# Designing a minibinder for the Snf21 bromodomain

The target is the bromodomain of chromatin structure-remodeling complex subunit Snf21 from Schizosaccharomyces pombe.

Target sequence: EHRSLLRRVCLEIYKAVNELEDDNGRPLNKLFLELPSKKLYPDYYMIIKSPIALDAIRKHINGTFYKTLEAMKSDLMTMFNNARTYNEEGSFVYEDANKMQTAMETKIEEL

Starting binder: MTYRERIFEAARDYVENTDDEEALEIVAESLEALAAGTRPEGYSRAPAMKSLSPEQVRELIEANRARRAELR

The predicted pose of the binder on its target:
Amino acid sequence: EHRSLLRRVCLEIYKAVNELEDDNGRPLNKLFLELPSKKLYPDYYMIIKSPIALDAIRKHINGTFYKTLEAMKSDLMTMFNNARTYNEEGSFVYEDANKMQTAMETKIEEL
Amino acid sequence: MTYRERIFEAARDYVENTDDEEALEIVAESLEALAAGTRPEGYSRAPAMKSLSPEQVRELIEANRARRAELR
């Protein structure tokens, strides 16, 4: 009962982030779905201490990993902060992380 | 702090503190390719590392070598 409600709330917030598009219909989620290849992007894993991506967060929501909304929000925040650490200010990915965070925060406030 | 400085500090911290020798070897390959201006087959990206100065790259190569020696 509490876990069913928690899962539903987490999924609503996840969807607001995962389904976000810009004004031209471009989805923002493409580079956030999976972690980059260690062979092709070795510097990512040198710079980013706590890698996490949307697919992992979705699996956690559908399982029993998250015990509170705050735990799921923390993983999303880690994902956004990783993007802002690895990417230069003003890049598309950096700014997409900002927009996704705003979408997360707006959805949380609605609930 | 500039992007270059932030990336250098994160990279240096990783190299000096990780116990993962295999990861250090992969990082060493990427750093050496950057220093040489070469691109091995399949090599694609090190966009954060490309922001580093040649001196910063050399410093990371030396730190990586020292750390690998510590782990042996």
């Amino acid at each position: 009962e509490h876990r069913s409600l928690l899962r539903r709330v987490c999924l609503e917030i996840y969807k607001a982030v995962n389904e976000l598009e810009d004004d031209n219909g471009r989805p923002l989620n493409k580079l956030f779905l999976e972690l980059p290849s260690k062979k092709l992007y070795p510097d990512y894993y040198m710079i980013i201490k706590s890698p996490i991506a949307l697919d992992a967060i979705r699996k956690h929501i559908n399982g029993t990993f998250y015990k509170t909304l705050e735990a799921m929000k923390s993983d999303l925040m880690t994902m956004f902060n990783n993007a802002r650490t690895y990417n230069e200010e003003g890049s598309f990915v950096y700014e997409d992380a900002n927009k996704m965070q705003t979408a997360m925060e707006t959805k949380i406030e609605e609930l | 702090m500039t992007y270059r400085e932030r990336i250098f500090e994160a990279a240096r911290d990783y190299v000096e503190n990780t116990d993962d020798e295999e990861a250090l070897e992969i990082v060493a390959e990427s750093l050496e390719a950057l220093a040489a201006g070469t691109r091995p087959e399949g090599y694609s990206r090190a966009p954060a590392m490309k922001s580093l100065s040649p001196e910063q790259v050399r410093e990371l190569i030396e730190a990586n070598r020292a750390r690998r020696a510590e782990l042996r």

All structures and binding outcomes here are computed predictions, with no experiment behind them.

## Helix 1 and the binder's loop

Problem: With the starting binder as the template, what follows from p.Tyr14Ile in helix 1 and p.Ala48Leu in the loop?

Solution: Predicted binding is greatly reduced. In the template, Tyr14 rests against target Met46, while Ala48 meets target Tyr86 and hydrogen-bonds through its backbone to target Asp43. The variant cannot be placed reliably, so lost aromatic surface and a crowded loop are only possible explanations.

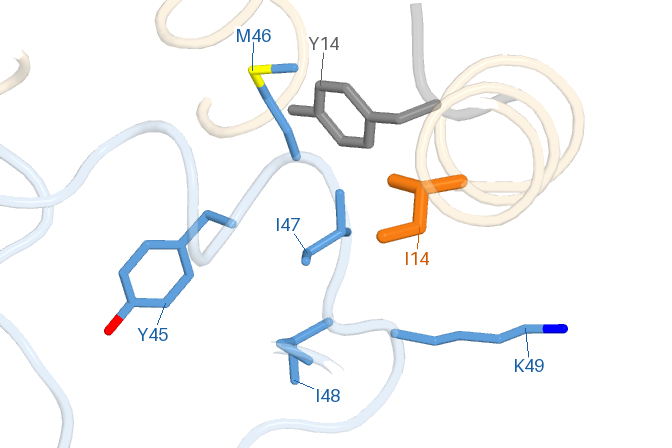
Substitution p.Tyr14Ile, with the old side chain gray, the new one orange, and target residues including Met46 and Ile47 blue. The close-ups each come from a single predicted structure, whose polar contacts are dashed; the description keeps to bonds found in a majority of the models.

Problem: How do p.Tyr3Lys, p.Asp13Trp and p.Tyr14Lys in helix 1 fare with p.Ser44Ile in the loop?

Solution: They rank far worse. Lys3 bonds to the target backbone but lacks tyrosine's packing against target Tyr86, Asn87 and Glu88. Trp13 touches target Lys49 without aspartate's salt bridge, and binder Arg6 loses hydrogen bonds. These losses plausibly outweigh Ile44's closer contact with target Leu40.

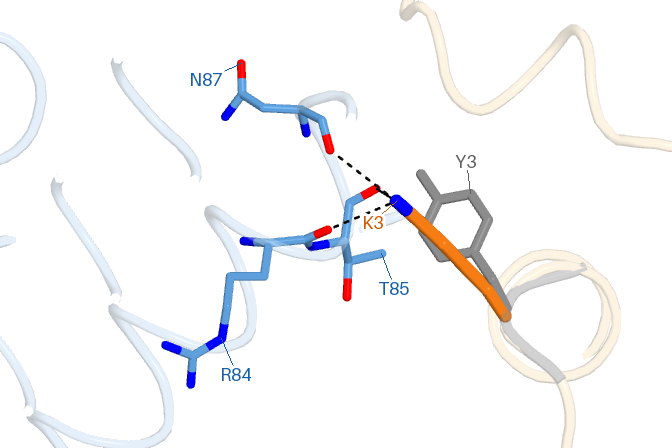
Substitution p.Tyr3Lys beside target Arg84, Thr85 and Asn87, with the old binder overlaid on the new pose.

Problem: What about two leucines, p.Ile7Leu in helix 1 and p.Met49Leu in the loop?

Solution: Predicted binding is essentially unchanged, and the template stays. Leu7 still meets target Ile47, while Leu49 preserves the backbone bond to target Asp43 and the packing against target Asp43 and Met46. Similarly sized hydrophobic side chains apparently do the same job.

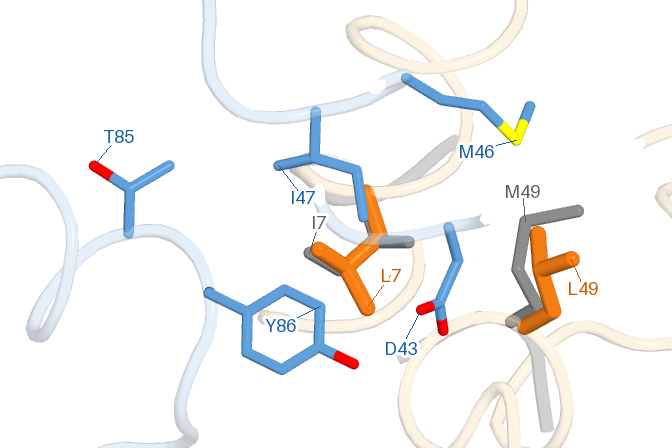
Substitutions p.Met49Leu and p.Ile7Leu among target Asp43, Met46 and Ile47.

## Helix 2 and the adjoining loop

Problem: What happens with p.Asp13Glu in helix 1 and p.Val27Lys in helix 2?

Solution: The modelled interface deteriorates. Glu13 keeps the salt bridge to target Lys49, and Lys27, like valine, contacts target Met46. The contacts leave the decline unexplained, though a charge beside methionine may be costly.

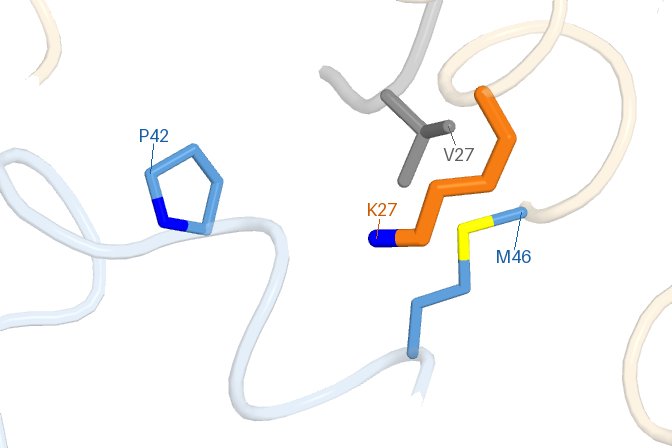
Substitution p.Val27Lys beside target Pro42 and Met46.

Problem: Where does p.Ser30Leu in helix 2, paired with p.Arg45Tyr in the loop, take the design?

Solution: This step is predicted to stabilize the complex and supplies the new template. Tyr45 keeps arginine's backbone bond to target Leu40 and extends its packing from target Tyr41 to Leu40 as well. Binder position 30 only grazes the target before and after. An aromatic ring plausibly suits this hydrophobic patch, but neither substitution is tested alone.

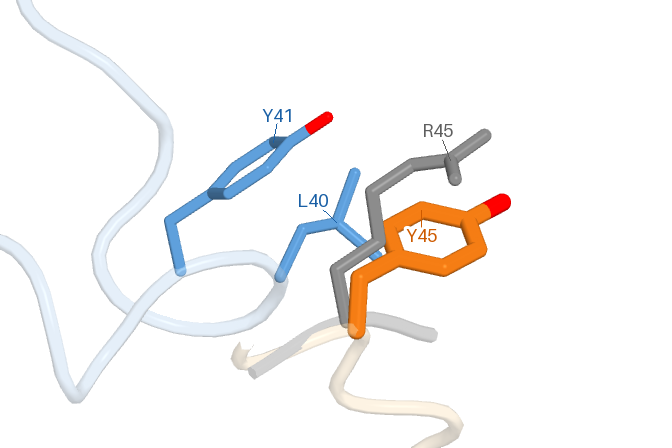
Substitution p.Arg45Tyr with target Leu40 and Tyr41.

Problem: What comes of p.Leu30Arg in helix 2 with p.Ala46Ile, p.Pro47Ser and p.Met49Ile in the loop?

Solution: The combination ranks worse. Arg30, Ile46 and Ser47 form new hydrogen bonds, to target Leu40, Tyr86 and Asp43 respectively. However, proline's packing against target Tyr41 and Tyr86 disappears, as do the backbone bonds from binder positions 45 and 49. The new bonds seem a poor exchange.

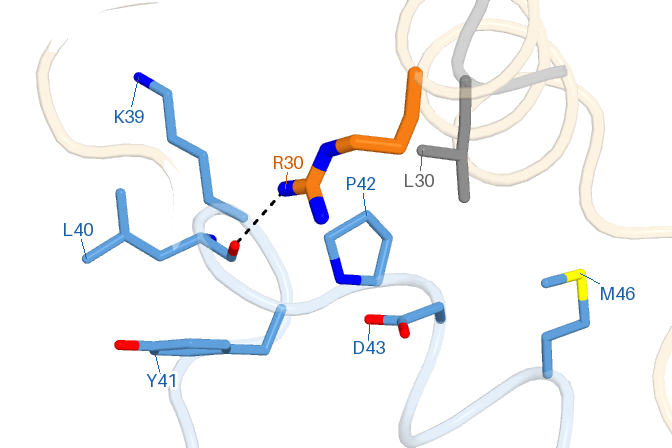
Substitution p.Leu30Arg near target Leu40, Pro42 and Asp43.

Problem: How does the loop respond to p.Ala48Tyr and p.Met49Arg?

Solution: Predicted binding falls steeply, and no dependable pose emerges. Both original residues hold target Asp43 through their backbones, an approach that bulkier side chains might obstruct.

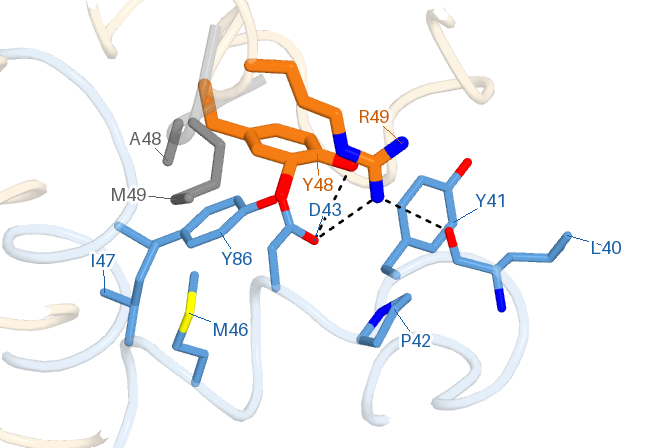
Substitutions p.Ala48Tyr and p.Met49Arg near target Asp43, Met46 and Tyr86.

Problem: What if p.Pro47Ser in the loop comes with p.Val27Leu in helix 2?

Solution: The modelled interface improves, and both substitutions enter the template. Leu27 maintains contact with target Met46, and Ser47 lies against target Tyr41 and Tyr86 as proline does. Binder Ile26 gains packing against target Pro42 and Met46, and binder Ser44 against target Leu40. This may offset binder Tyr45's lost backbone bond and Met49's lost contact with target Met46.

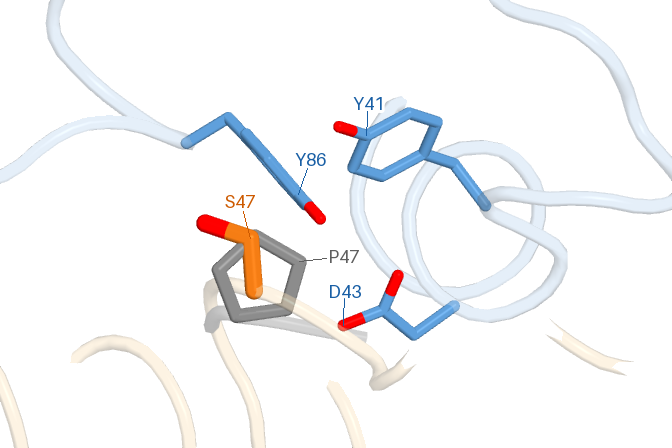
Substitution p.Pro47Ser among target Tyr41, Asp43 and Tyr86.

## Around target Tyr86 and Tyr41

Problem: What is the effect of p.Tyr3Phe and p.Ile7Thr in helix 1, plus p.Tyr45Ala and p.Ala46Gly in the loop?

Solution: They are predicted to destabilize the complex substantially. Phe3 retains the ring's packing but, having no hydroxyl, loses the bond to target Tyr86's backbone. Thr7 scarcely reaches target Ile47, and Ala45 gives up light contact with target Leu40 and Tyr41. Several small losses probably add up.

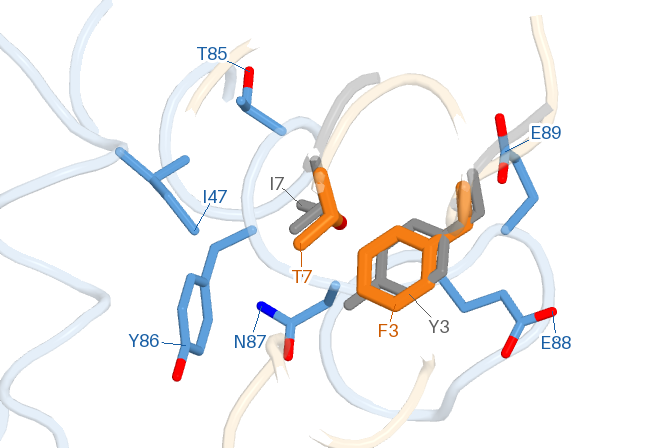
Substitutions p.Tyr3Phe and p.Ile7Thr near target Ile47, Tyr86 and Glu88.

Problem: How do the loop substitutions p.Ser44Pro and p.Ala46Gln compare with the template?

Solution: They rank worse. Gln46 adds a backbone bond to target Leu40, whereas Pro44 loosens serine's contact with that residue. Proline's restricted backbone may fit this arrangement poorly, though the glutamine could equally be responsible.

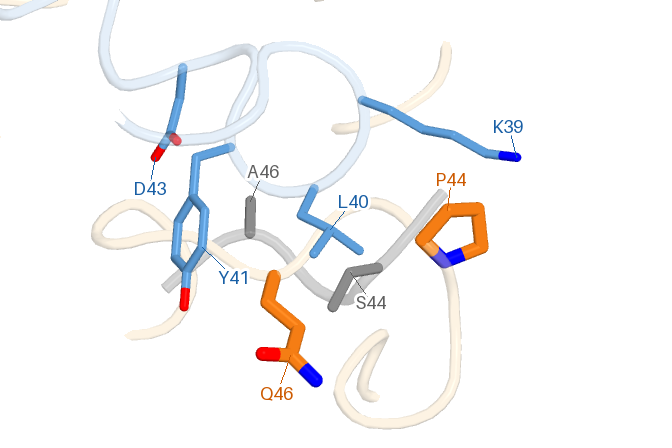
Substitutions p.Ser44Pro and p.Ala46Gln beside target Leu40, Tyr41 and Asp43.

Problem: What do p.Tyr3His in helix 1 and p.Leu30Met in helix 2 bring?

Solution: The modelled interface deteriorates sharply. His3 keeps the hydrogen bond to target Tyr86 but no longer packs against it, and binder Arg6 loses its bond to target Thr85. Met30 does settle against target Asp43. Taken with the phenylalanine variant, this suggests that binder position 3 needs both tyrosine's ring and its hydroxyl.

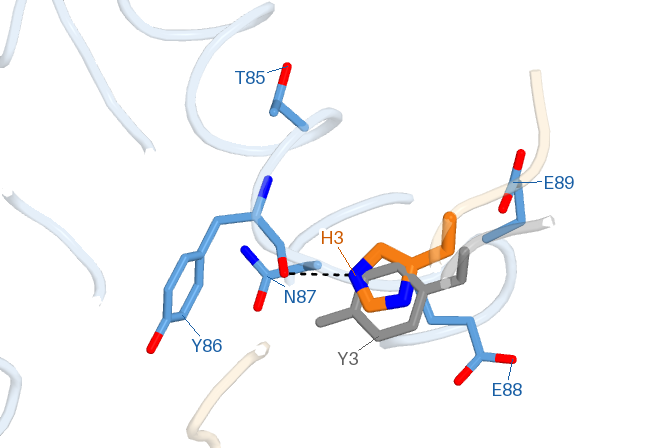
Substitution p.Tyr3His beside target Tyr86, Asn87 and Glu88.

Problem: What results from p.Ser47Met and p.Ala48Trp in the loop?

Solution: Predicted binding is much reduced. Trp48 touches target Asp43, Ile47 and Tyr86, but alanine's backbone bond to Tyr86 is gone. Met47 has no lasting contact, and binder Arg6 and Ser44 lose interactions too. The large indole may gain its contacts by displacing its neighbors.

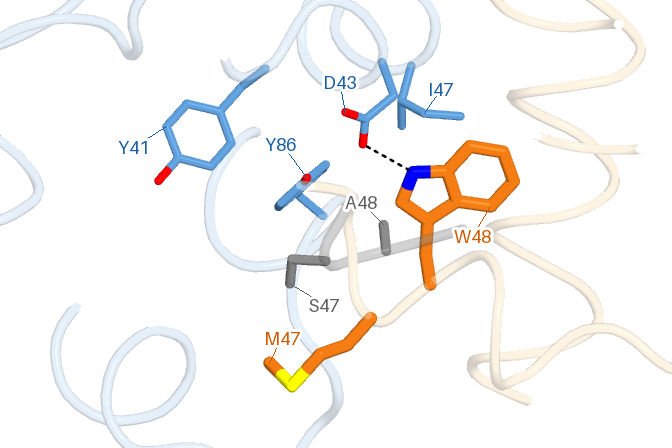
Substitutions p.Ala48Trp and p.Ser47Met among target Tyr41, Asp43, Ile47 and Tyr86.

Problem: Where do p.Tyr3Ile in helix 1 and p.Ser44Pro in the loop rank?

Solution: Far worse than the template, with no trustworthy pose to inspect. Isoleucine offers neither the ring nor the hydroxyl that Tyr3 presents to target Tyr86, making it a reasonable suspect.

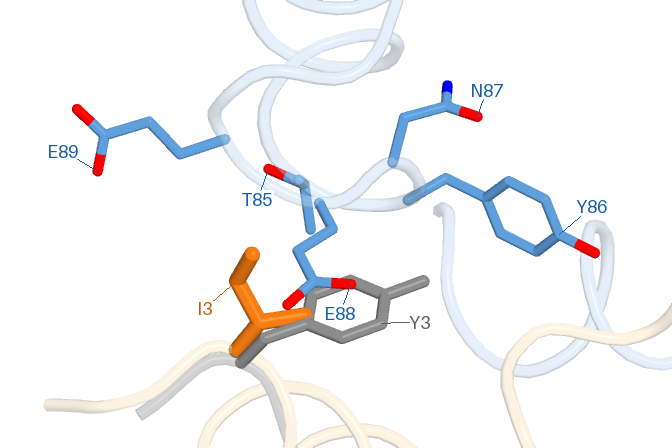
Substitution p.Tyr3Ile near target Tyr86, Asn87 and Glu88, with the variant overlaid on the template's pose.

Problem: And if p.Ser44Pro is paired with p.Ser47Tyr, also in the loop?

Solution: Predicted binding is about level, so the template is retained. Tyr47 preserves the packing against target Tyr41 and Tyr86 and adds a backbone bond to target Asp43. Pro44 only brushes target Leu40, and binder Ala48 loses its bond to target Tyr86. Gains and losses appear to cancel.

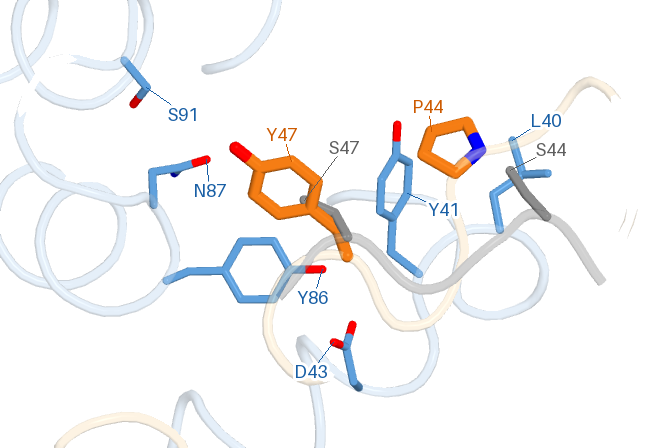
Substitutions p.Ser47Tyr and p.Ser44Pro near target Leu40, Tyr41, Asp43 and Tyr86.

## Around target Pro42 and Met46

Problem: What follows from p.Ile7Phe in helix 1, p.Ile26Tyr and p.Leu27Met in helix 2, and p.Tyr45Met in the loop?

Solution: This step ranks far worse, and its pose is uncertain. The template's Ile7 meets target Ile47, while its Ile26 and Leu27 share target Met46. Reshaping all three together may spoil the fit, but no single cause can be assigned.

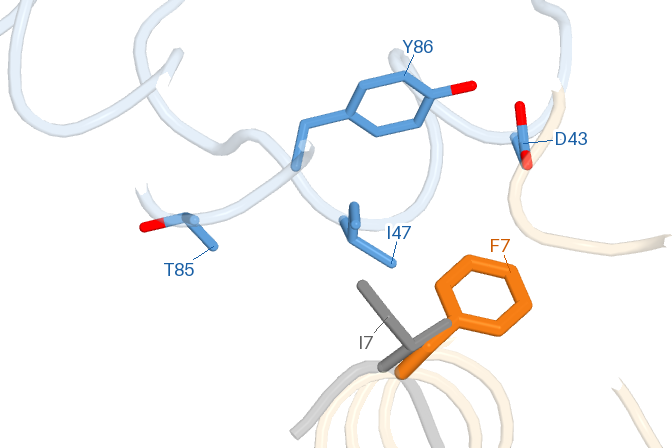
Substitution p.Ile7Phe near target Ile47, Thr85 and Tyr86.

Problem: How does the template take p.Leu27Tyr in helix 2 and p.Ser47Ile in the loop?

Solution: The pair is predicted to destabilize the complex strongly. Tyr27 adds a hydrogen bond to target Met46's backbone, yet binder Ile26 loses target Pro42 and Met46. Ile47 bonds to target Asp43 but leaves target Tyr86, whose bond to binder Ala48 also goes. The disrupted packing seems to cost more than the new bonds provide.

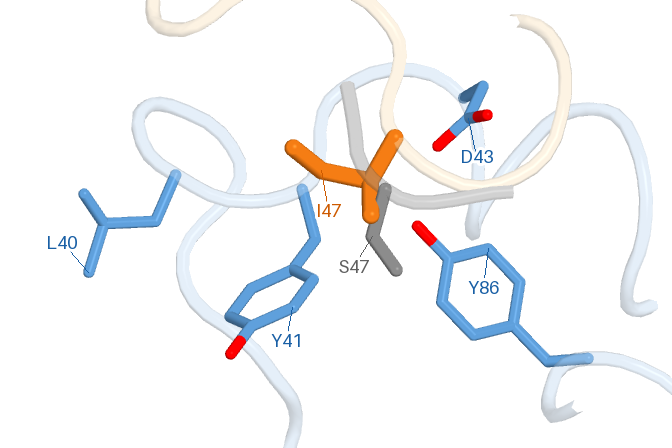
Substitution p.Ser47Ile among target Tyr41, Asp43 and Tyr86.

Problem: What about p.Ile26Arg in helix 2 with p.Tyr43Pro in the loop?

Solution: Predicted binding is heavily reduced. Arg26 finds no stable partner, whereas isoleucine covers target Pro42 and Met46. Binder position 43 merely trades a glancing contact with target Lys39 for one with target Leu40. Lost hydrophobic packing is a likely cause, though proline could also reshape the loop.

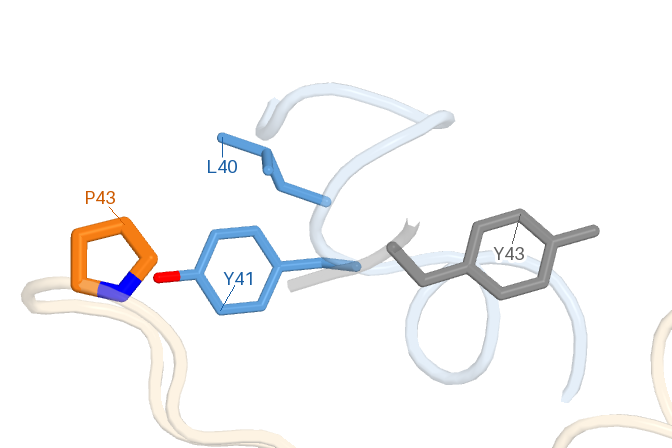
Substitution p.Tyr43Pro near target Leu40 and Tyr41, with the old binder overlaid on the new pose.

Problem: What comes of p.Ile7Asn in helix 1, p.Ile26Phe and p.Glu29Gln in helix 2, and p.Ser44Pro in the loop?

Solution: Predicted binding is improved, and all four are kept. The pose shifts: Phe26 lies against target Lys38, Lys39 and Pro42, where its ring may suit their hydrocarbon portions. Pro44 meets target Leu31 instead of Leu40, while Asn7 and Gln29 only skim target Ile47 and Lys39, respectively. Binder Tyr3 and Arg39 gain bonds to the backbones of target Glu88 and Leu40. No substitution can be credited alone.

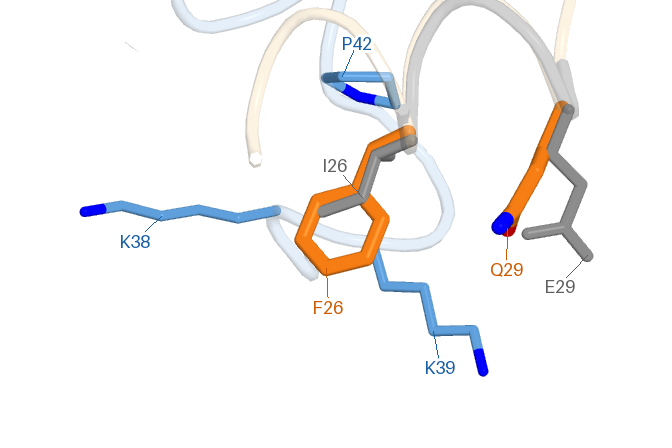
Substitutions p.Ile26Phe and p.Glu29Gln beside target Lys38, Lys39 and Pro42, with the old binder overlaid on the new pose.

## The whole interface

That step yields the best design, which ranks far better than the start and has a confidently predicted interface. It carries p.Ile7Asn, p.Ile26Phe, p.Val27Leu, p.Glu29Gln, p.Ser30Leu, p.Ser44Pro, p.Arg45Tyr and p.Pro47Ser.

Final binder: MTYRERNFEAARDYVENTDDEEALEFLAQLLEALAAGTRPEGYPYASAMKSLSPEQVRELIEANRARRAELR

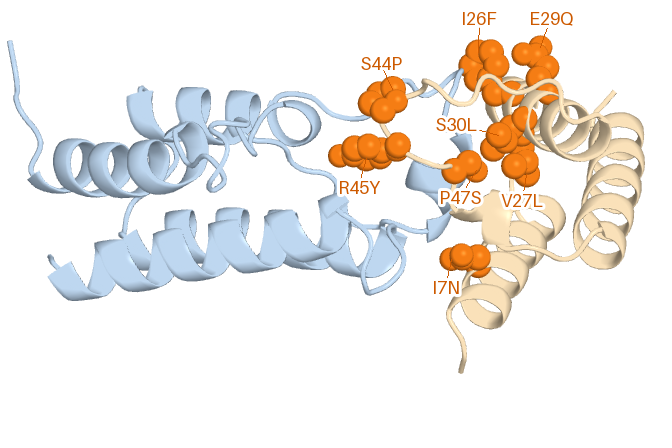
The final complex, with the target pale blue, the binder pale orange, and side chains that differ from the start as orange spheres.

What does this target want from a binder? Every step combines substitutions, so individual preferences are inferred. On helix 1, the predictions favor Tyr3, which both packs and hydrogen-bonds along target Tyr86 to Glu88, supported by Arg6 at target Thr85 and Tyr14 at target Met46. On helix 2, they favor hydrophobic side chains around target Pro42, Asp43 and Met46, here Phe26, Leu27 and Leu30.

In the binder's loop, they favor aromatic Tyr45 against target Leu31, Pro36 and Tyr41, and a small Ala48 whose backbone reaches target Asp43 and Tyr86. Binder Ser47 and Met49 also bond to that aspartate. Preferences at binder positions 7, 44 and 47 appear to depend on the accompanying substitutions.

The predictions disfavor designs that replace binder Tyr3 or Tyr14, enlarge Ala48, put positive charge at binder positions 26, 27 or 30, or gain a hydrogen bond at the expense of established packing.